Reading a nanobody interface with an S24 family peptidase

The starting design is a 117-residue nanobody that sits against a short helix and nearby loops of its target, an S24 family peptidase from Intrasporangiaceae. All structures and binding changes here are computed, not measured.

Target sequence: MIVPALVRVRGRSMLPTYREGDVLLVLRGLAPRPGRAHVVDLPPDAHGRPRPLAVKRVTGPDPDDPTRWWLDTDNPGEGVTSFDVGSVPRSAVRAVVLGLVRRPLG

Starting nanobody: QVQLVESGGGLVQAGGSLRLSCAASGIIFSSYSMAWYRQDPGKQRALVARIGSLGYIYYDDSVKGRFTISRDNAKNTVHLQMNSLKPEDTAVYYCNAFDLDTEEHYWGQGTQVTVSS

Predicted starting complex, target first:
């Protein structure tokens, strides 16, 4: 079942594409779409605590395990990505970002 | 408390080489992604190279093939080997540690690199 939703961007990891406070339209229930931003569930931190859902770019399947997906950000050096935690299972890729709905003024 | 101390900067002629070093204390390397950034006058710091705790490496396109980042987890050091230096590489270079749990950046005080023509 494909379910639309709105999500709000937090942080600087998707600059310049998306800014803090941007409201994005997303679709849940779709397979990962390489090249697009997605809402994702990152692995727990080093203390086993769950991380907040995040907006990342799915670049493609992991070449070493094609059942898993590689995550990146648009702003190098910001945010936790597969560069830091490895690829994620498909179940961690929660929604595809369709686009920007609204950008708050200043 | 995280402390980062850079060394190895200086003046070098174009085509020359420098090796930057960063000594880190107060961190457990497995929880950190390490990087070198540069800052030009009046600009924001820009990522030059990054090396993750899993060993993945990123280079800005302008330095690929010329610069090499490495980390020694036993000594808590990070290095940037800078070869084939150009005047455009002139900047203050900063060591950076990125805490993978808190997503906070920690910075050294910087080391000046000056490349003369």
């Amino acid at each position: 079942m494909i379910v639309p939703a709105l999500v709000r961007v937090r942080g600087r990891s998707m600059l310049p594409t998306y800014r803090e406070g941007d409201v994005l339209l997303v679709l849940r229930g779709l397979a990962p779409r390489p090249g697009r931003a997605h809402v994702v569930d990152l692995p727990p931190d080093a203390h086993g605590r769950p991380r907040p859902l995040a907006v990342k770019r799915v670049t493609g399947p992991d070449p070493d395990d094609p059942t898993r997906w590689w995550l990146d950000t648009d702003n190098p050096g910001e945010g936790v990505t597969s560069f830091d935690v490895g690829s994620v299972p498909r179940s961690a890729v929660r929604a595809v970002v369709l686009g920007l709905v609204r950008r708050p003024l200043g | 408390q995280v402390q980062l101390v850079e060394s190895g900067g200086g003046l070098v002629q174009a085509g020359g080489s420098l090796r930057l070093s960063c000594a880190a204390s107060g961190i457990i390397f497995s929880s950190y992604s390490m990087a070198w950034y540069r800052q030009d006058p009046g600009k924001q710091r820009a990522l030059v190279a990054r090396i993750g705790s899993l060993g993945y490496i990123y280079y800005d396109d302008s330095v690929k093939g010329r610069f090499t980042i490495s980390r020694d987890n036993a000594k808590n050091t990070v290095h940037l080997q800078m070869n084939s230096l150009k005047p455009e590489d002139t900047a203050v270079y900063y060591c950076n540690a990125f805490d993978l749990d808190t997503e906070e950046h920690y910075w050294g005080q910087g080391t000046q690199v000056t490349v003369s023509s």

Numbering runs sequentially along each chain, not by an antibody scheme. In the binder's CDR2 loop, R50 forms a salt bridge with target D84, L54 lies against target D84 and V85, and Y56 meets target W70 and F83. CDR3 reaches the target loops around D45 and G79, while framework L47 rests on target P76.

Q: In trial 1, does F98W gain or lose predicted affinity relative to the start?

A: It loses a great deal. In CDR3, F98 lies against target G79. The tryptophan variant cannot be placed reliably, perhaps because its larger ring has no room so close to the target backbone.

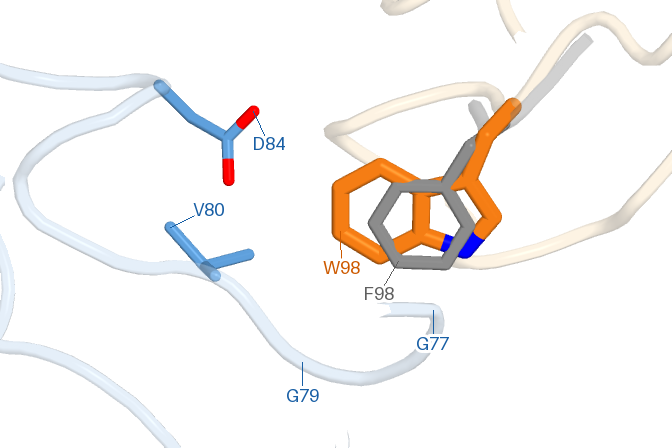
F98W near target G77, G79, V80 and D84, with the old side chain gray, the new one orange and target residues blue. Only one of the repeated predictions is pictured each time, with dashes for its possible hydrogen bonds; the text goes by what most predictions agree on, which may be fewer bonds.

Q: Would D101P be expected to raise or lower binding?

A: Lower it sharply. Binder D101, in CDR3, touches target D45 and A46 and hydrogen-bonds to the A46 backbone. With proline, no dependable complex emerges. Proline cannot make side-chain hydrogen bonds and may also distort the loop.

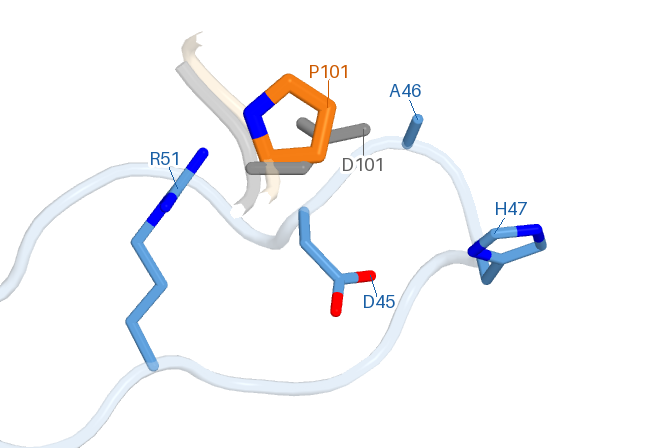
D101P beside target D45, A46, H47 and R51.

Q: Is predicted binding diminished by S33F?

A: Yes, severely. Binder S33, in CDR1, only grazes target F83 and D84. The variant's binding position is uncertain, but a phenyl ring plausibly overfills the space beside the helix.

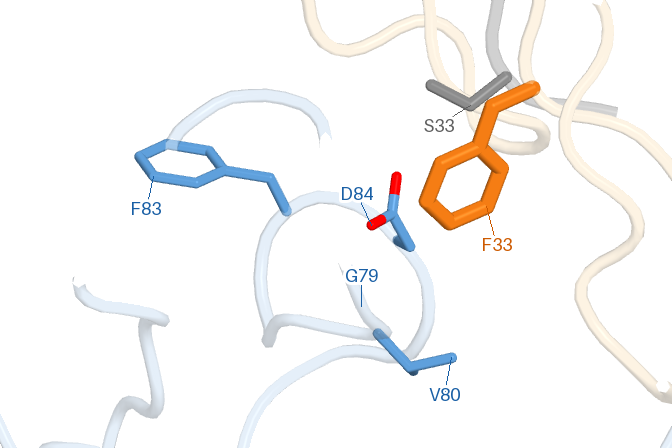
S33F with target G79, V80, F83 and D84.

Q: Does G52S+H105L leave the modelled affinity intact?

A: No, it drops. In CDR2, serine packs against target F83 and hydrogen-bonds to its backbone, where glycine hardly reached. In CDR3, leucine gives up histidine's hydrogen bonds to target E78 and the G77 backbone. That loss may outweigh the gain, though neither mutation is tested alone.

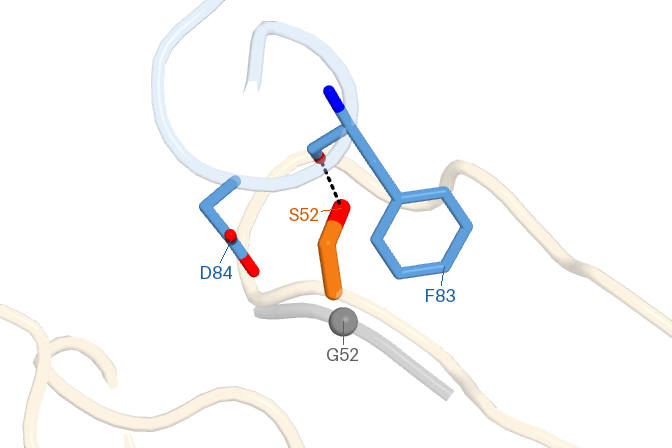
G52S next to target F83 and D84.

Q: Would switching to D101L improve the design?

A: No, it is a predicted setback. Leucine removes a negative charge near target D45 and lies against target D45 and R49, but loses the hydrogen bond to target A46. That bond may be worth more than relief from repulsion.

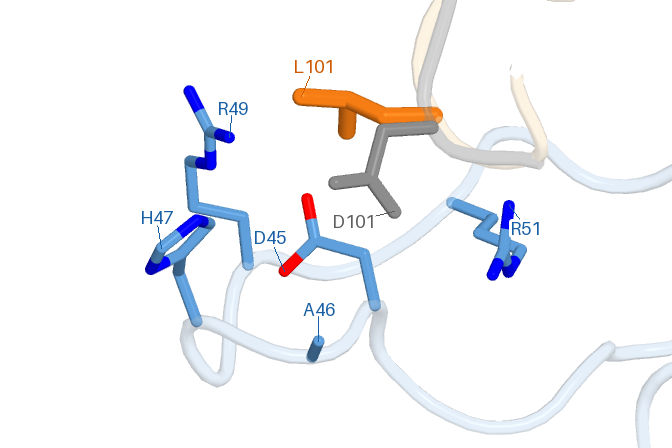
D101L among target D45, A46, H47, R49 and R51.

Q: How would you characterise the computed outcome of Y56W+H105K?

A: Impaired binding. Tryptophan keeps tyrosine's partners, target W70 and F83. Lysine keeps the backbone bond to target G77 and forms a salt bridge with target E78, while binder L54 slips off target D84. These contacts do not clearly explain the decline, and the start remains the best design so far.

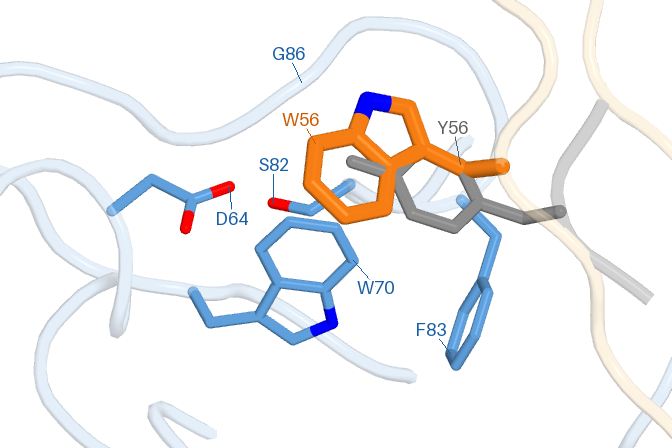
Y56W with target D64, W70, S82, F83 and G86.

Q: Does L54P gain or lose predicted affinity?

A: It gains, and becomes the best design so far. Proline touches target D84 and V85 just as leucine does. Elsewhere, hydrogen bonds appear from binder S33 to target D84 and from binder R50 to the backbone of target G77 and G79. Proline may steady CDR2, since those bonds alone are not enough: they also appear with Y56W+H105K.

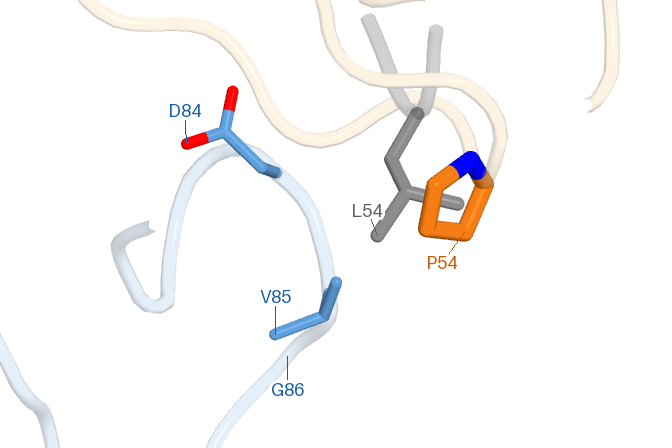
L54P beside target D84, V85 and G86.

Q: Relative to the best design so far, would R50S be expected to raise or lower binding?

A: Lower it greatly. Serine makes no lasting contact, so arginine's salt bridge to target D84 and backbone bonds to target G77 and G79 disappear. Binder H105 also loses its bond to target E78. Serine is probably too short to reach across.

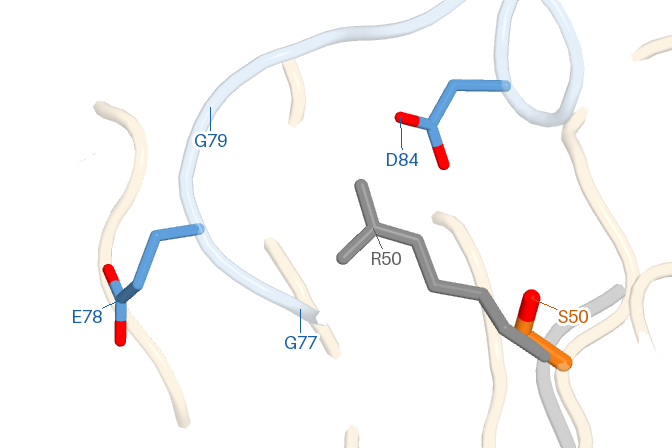
R50S with target G77, E78, G79 and D84.

Q: Is modelled binding diminished in the G52I variant?

A: Yes, heavily. Binder G52 just brushes target F83 and D84, and isoleucine leaves the nanobody without a convincing placement. A bulky, branched side chain may keep CDR2 from approaching the helix.

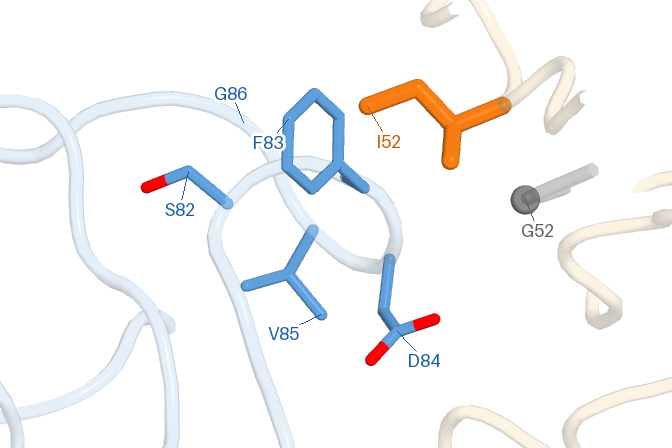
G52I alongside target S82 through G86.

Q: Does D101W leave predicted affinity intact?

A: No, it falls. Tryptophan spreads over target D45, R49, P50 and R51 but lacks aspartate's bond to the backbone of target A46. As with leucine, nonpolar contact seems a poor substitute.

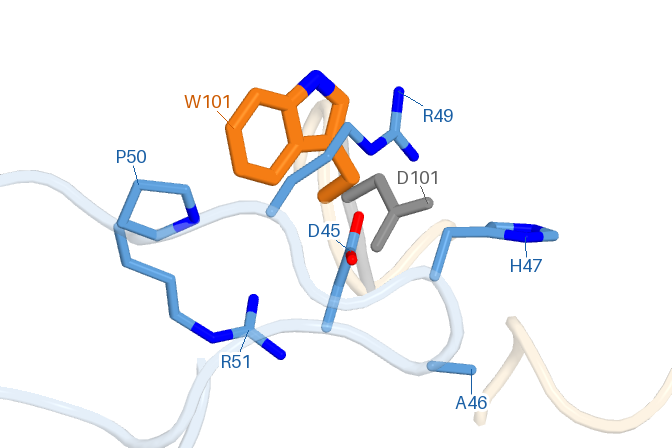
D101W among target D45, A46, H47, R49, P50 and R51.

Q: Would adopting Y56F+L100A improve on the best design so far?

A: No, the model predicts a large setback. Without the hydroxyl, binder position 56 keeps target W70 and F83 but loses G86. In CDR3, alanine preserves leucine's backbone bond to target R51 and contact with target D84. Binder R50, however, loses its bonds to target G77 and G79. Either mutation could be responsible.

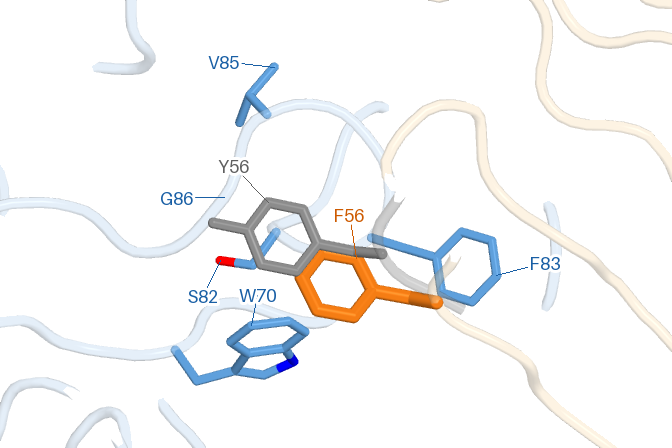
Y56F near target W70, S82, F83, V85 and G86.

Q: What is the computed binding outcome of S33T?

A: Strongly impaired binding. Threonine keeps serine's hydrogen bond to target D84, yet binder R50 lets go of target G77 and G79 and settles against target F83. In a tight space, one extra methyl group may be enough to displace a neighbour.

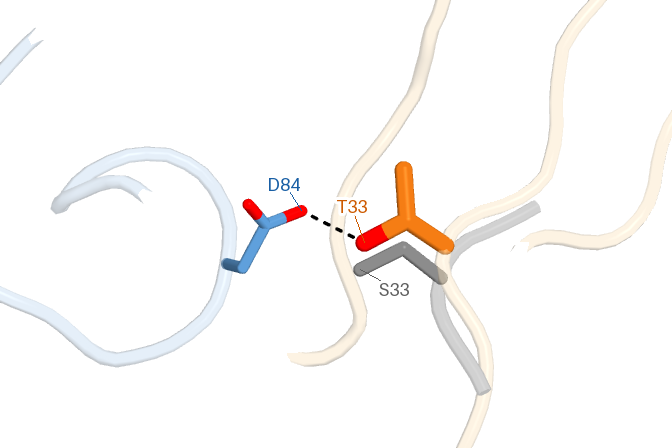
S33T beside target D84.

Q: Does the Y58S variant gain or lose predicted affinity?

A: It loses affinity. In the best design so far, Y58 of CDR2 rests on target F83. Serine still touches that ring, but binder R50 again loses its bonds to target G77 and G79. A longer side chain may help support that arrangement.

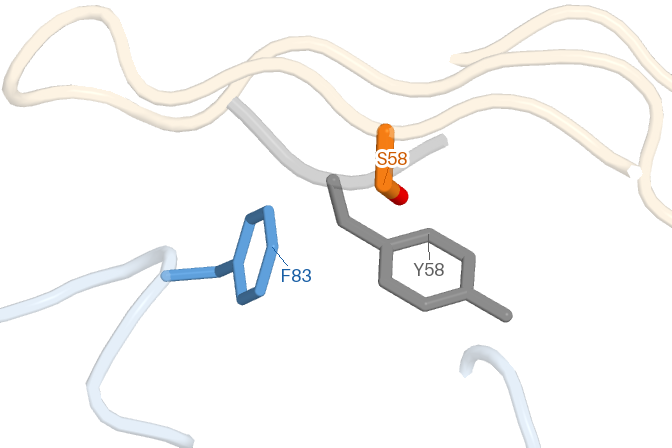
Y58S next to target F83.

Q: Would Y58K be expected to raise or lower binding?

A: Raise it, and the mutation joins L54P in the best design so far. Lysine retains tyrosine's contact with target F83 and adds a salt bridge to target D72. Its hydrocarbon stem probably does the packing while its charged tip reaches the acid.

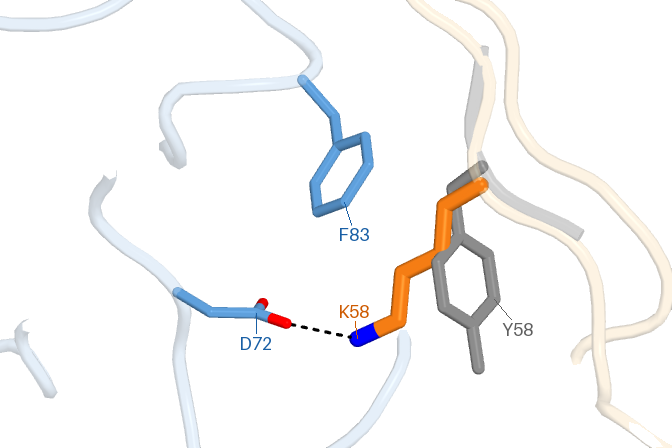
Y58K with target D72 and F83.

Q: Is predicted binding diminished by R50Y+P54K?

A: No, it is enhanced, and both mutations are kept. Tyrosine gives up arginine's backbone bonds and trades the salt bridge with target D84 for a hydrogen bond, while packing against target G77, F83 and D84. Lysine only skims target D84 and V85, where proline sat closely. The contacts suggest that the ring fills its site well, but the trial cannot divide the credit.

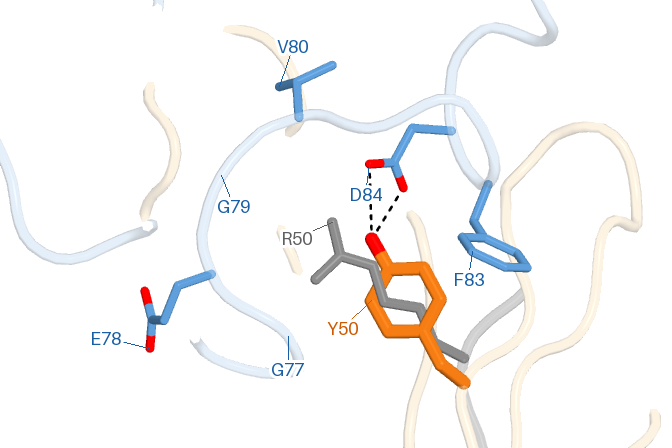
R50Y among target G77, E78, G79, V80, F83 and D84.

Q: Does S33G leave the modelled affinity intact?

A: Yes, it is about the same, and serine stays. Glycine drops the hydrogen bond to target D84, and contacts from binder Y50 to target G77 and binder D101 to target D45 also lapse. Given the phenylalanine and threonine results, small size seems to matter more here than the bond.

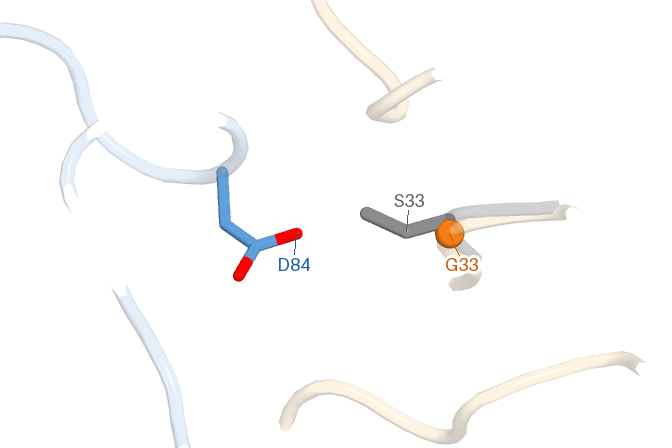
S33G beside target D84.

The best design overall carries R50Y+L54K+Y58K relative to the start and is predicted to bind far better, with a confidently modelled interface.

Final nanobody: QVQLVESGGGLVQAGGSLRLSCAASGIIFSSYSMAWYRQDPGKQRALVAYIGSKGYIKYDDSVKGRFTISRDNAKNTVHLQMNSLKPEDTAVYYCNAFDLDTEEHYWGQGTQVTVSS

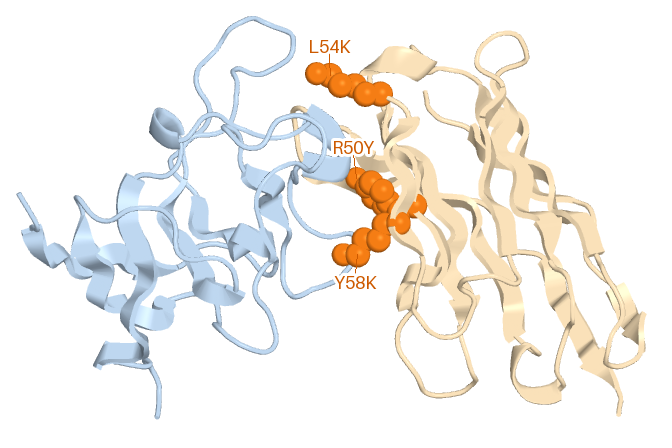
The whole final complex, with the target pale blue, the binder pale orange and side chains that differ from the start as orange spheres.

The predictions favor a binder whose CDR2 surrounds target F83 and D84. Binder position 50 needs a long side chain that can bond to target D84, such as arginine or tyrosine. Position 58 does best with lysine, which reaches target D72, and tyrosine at 56 covers target W70 and F83. Position 54 accepts proline, or lysine alongside Y50.

In CDR3, they favor keeping F98 against target G79, the L100 backbone bonded to target R51, D101 bonded to target A46 despite the nearby like charge, and H105 bonded to target G77 and E78. They argue against bulky or branched residues at binder positions 33 and 52, tryptophan at 98, nonpolar replacements at 101, and shortening 50 or 58 to serine.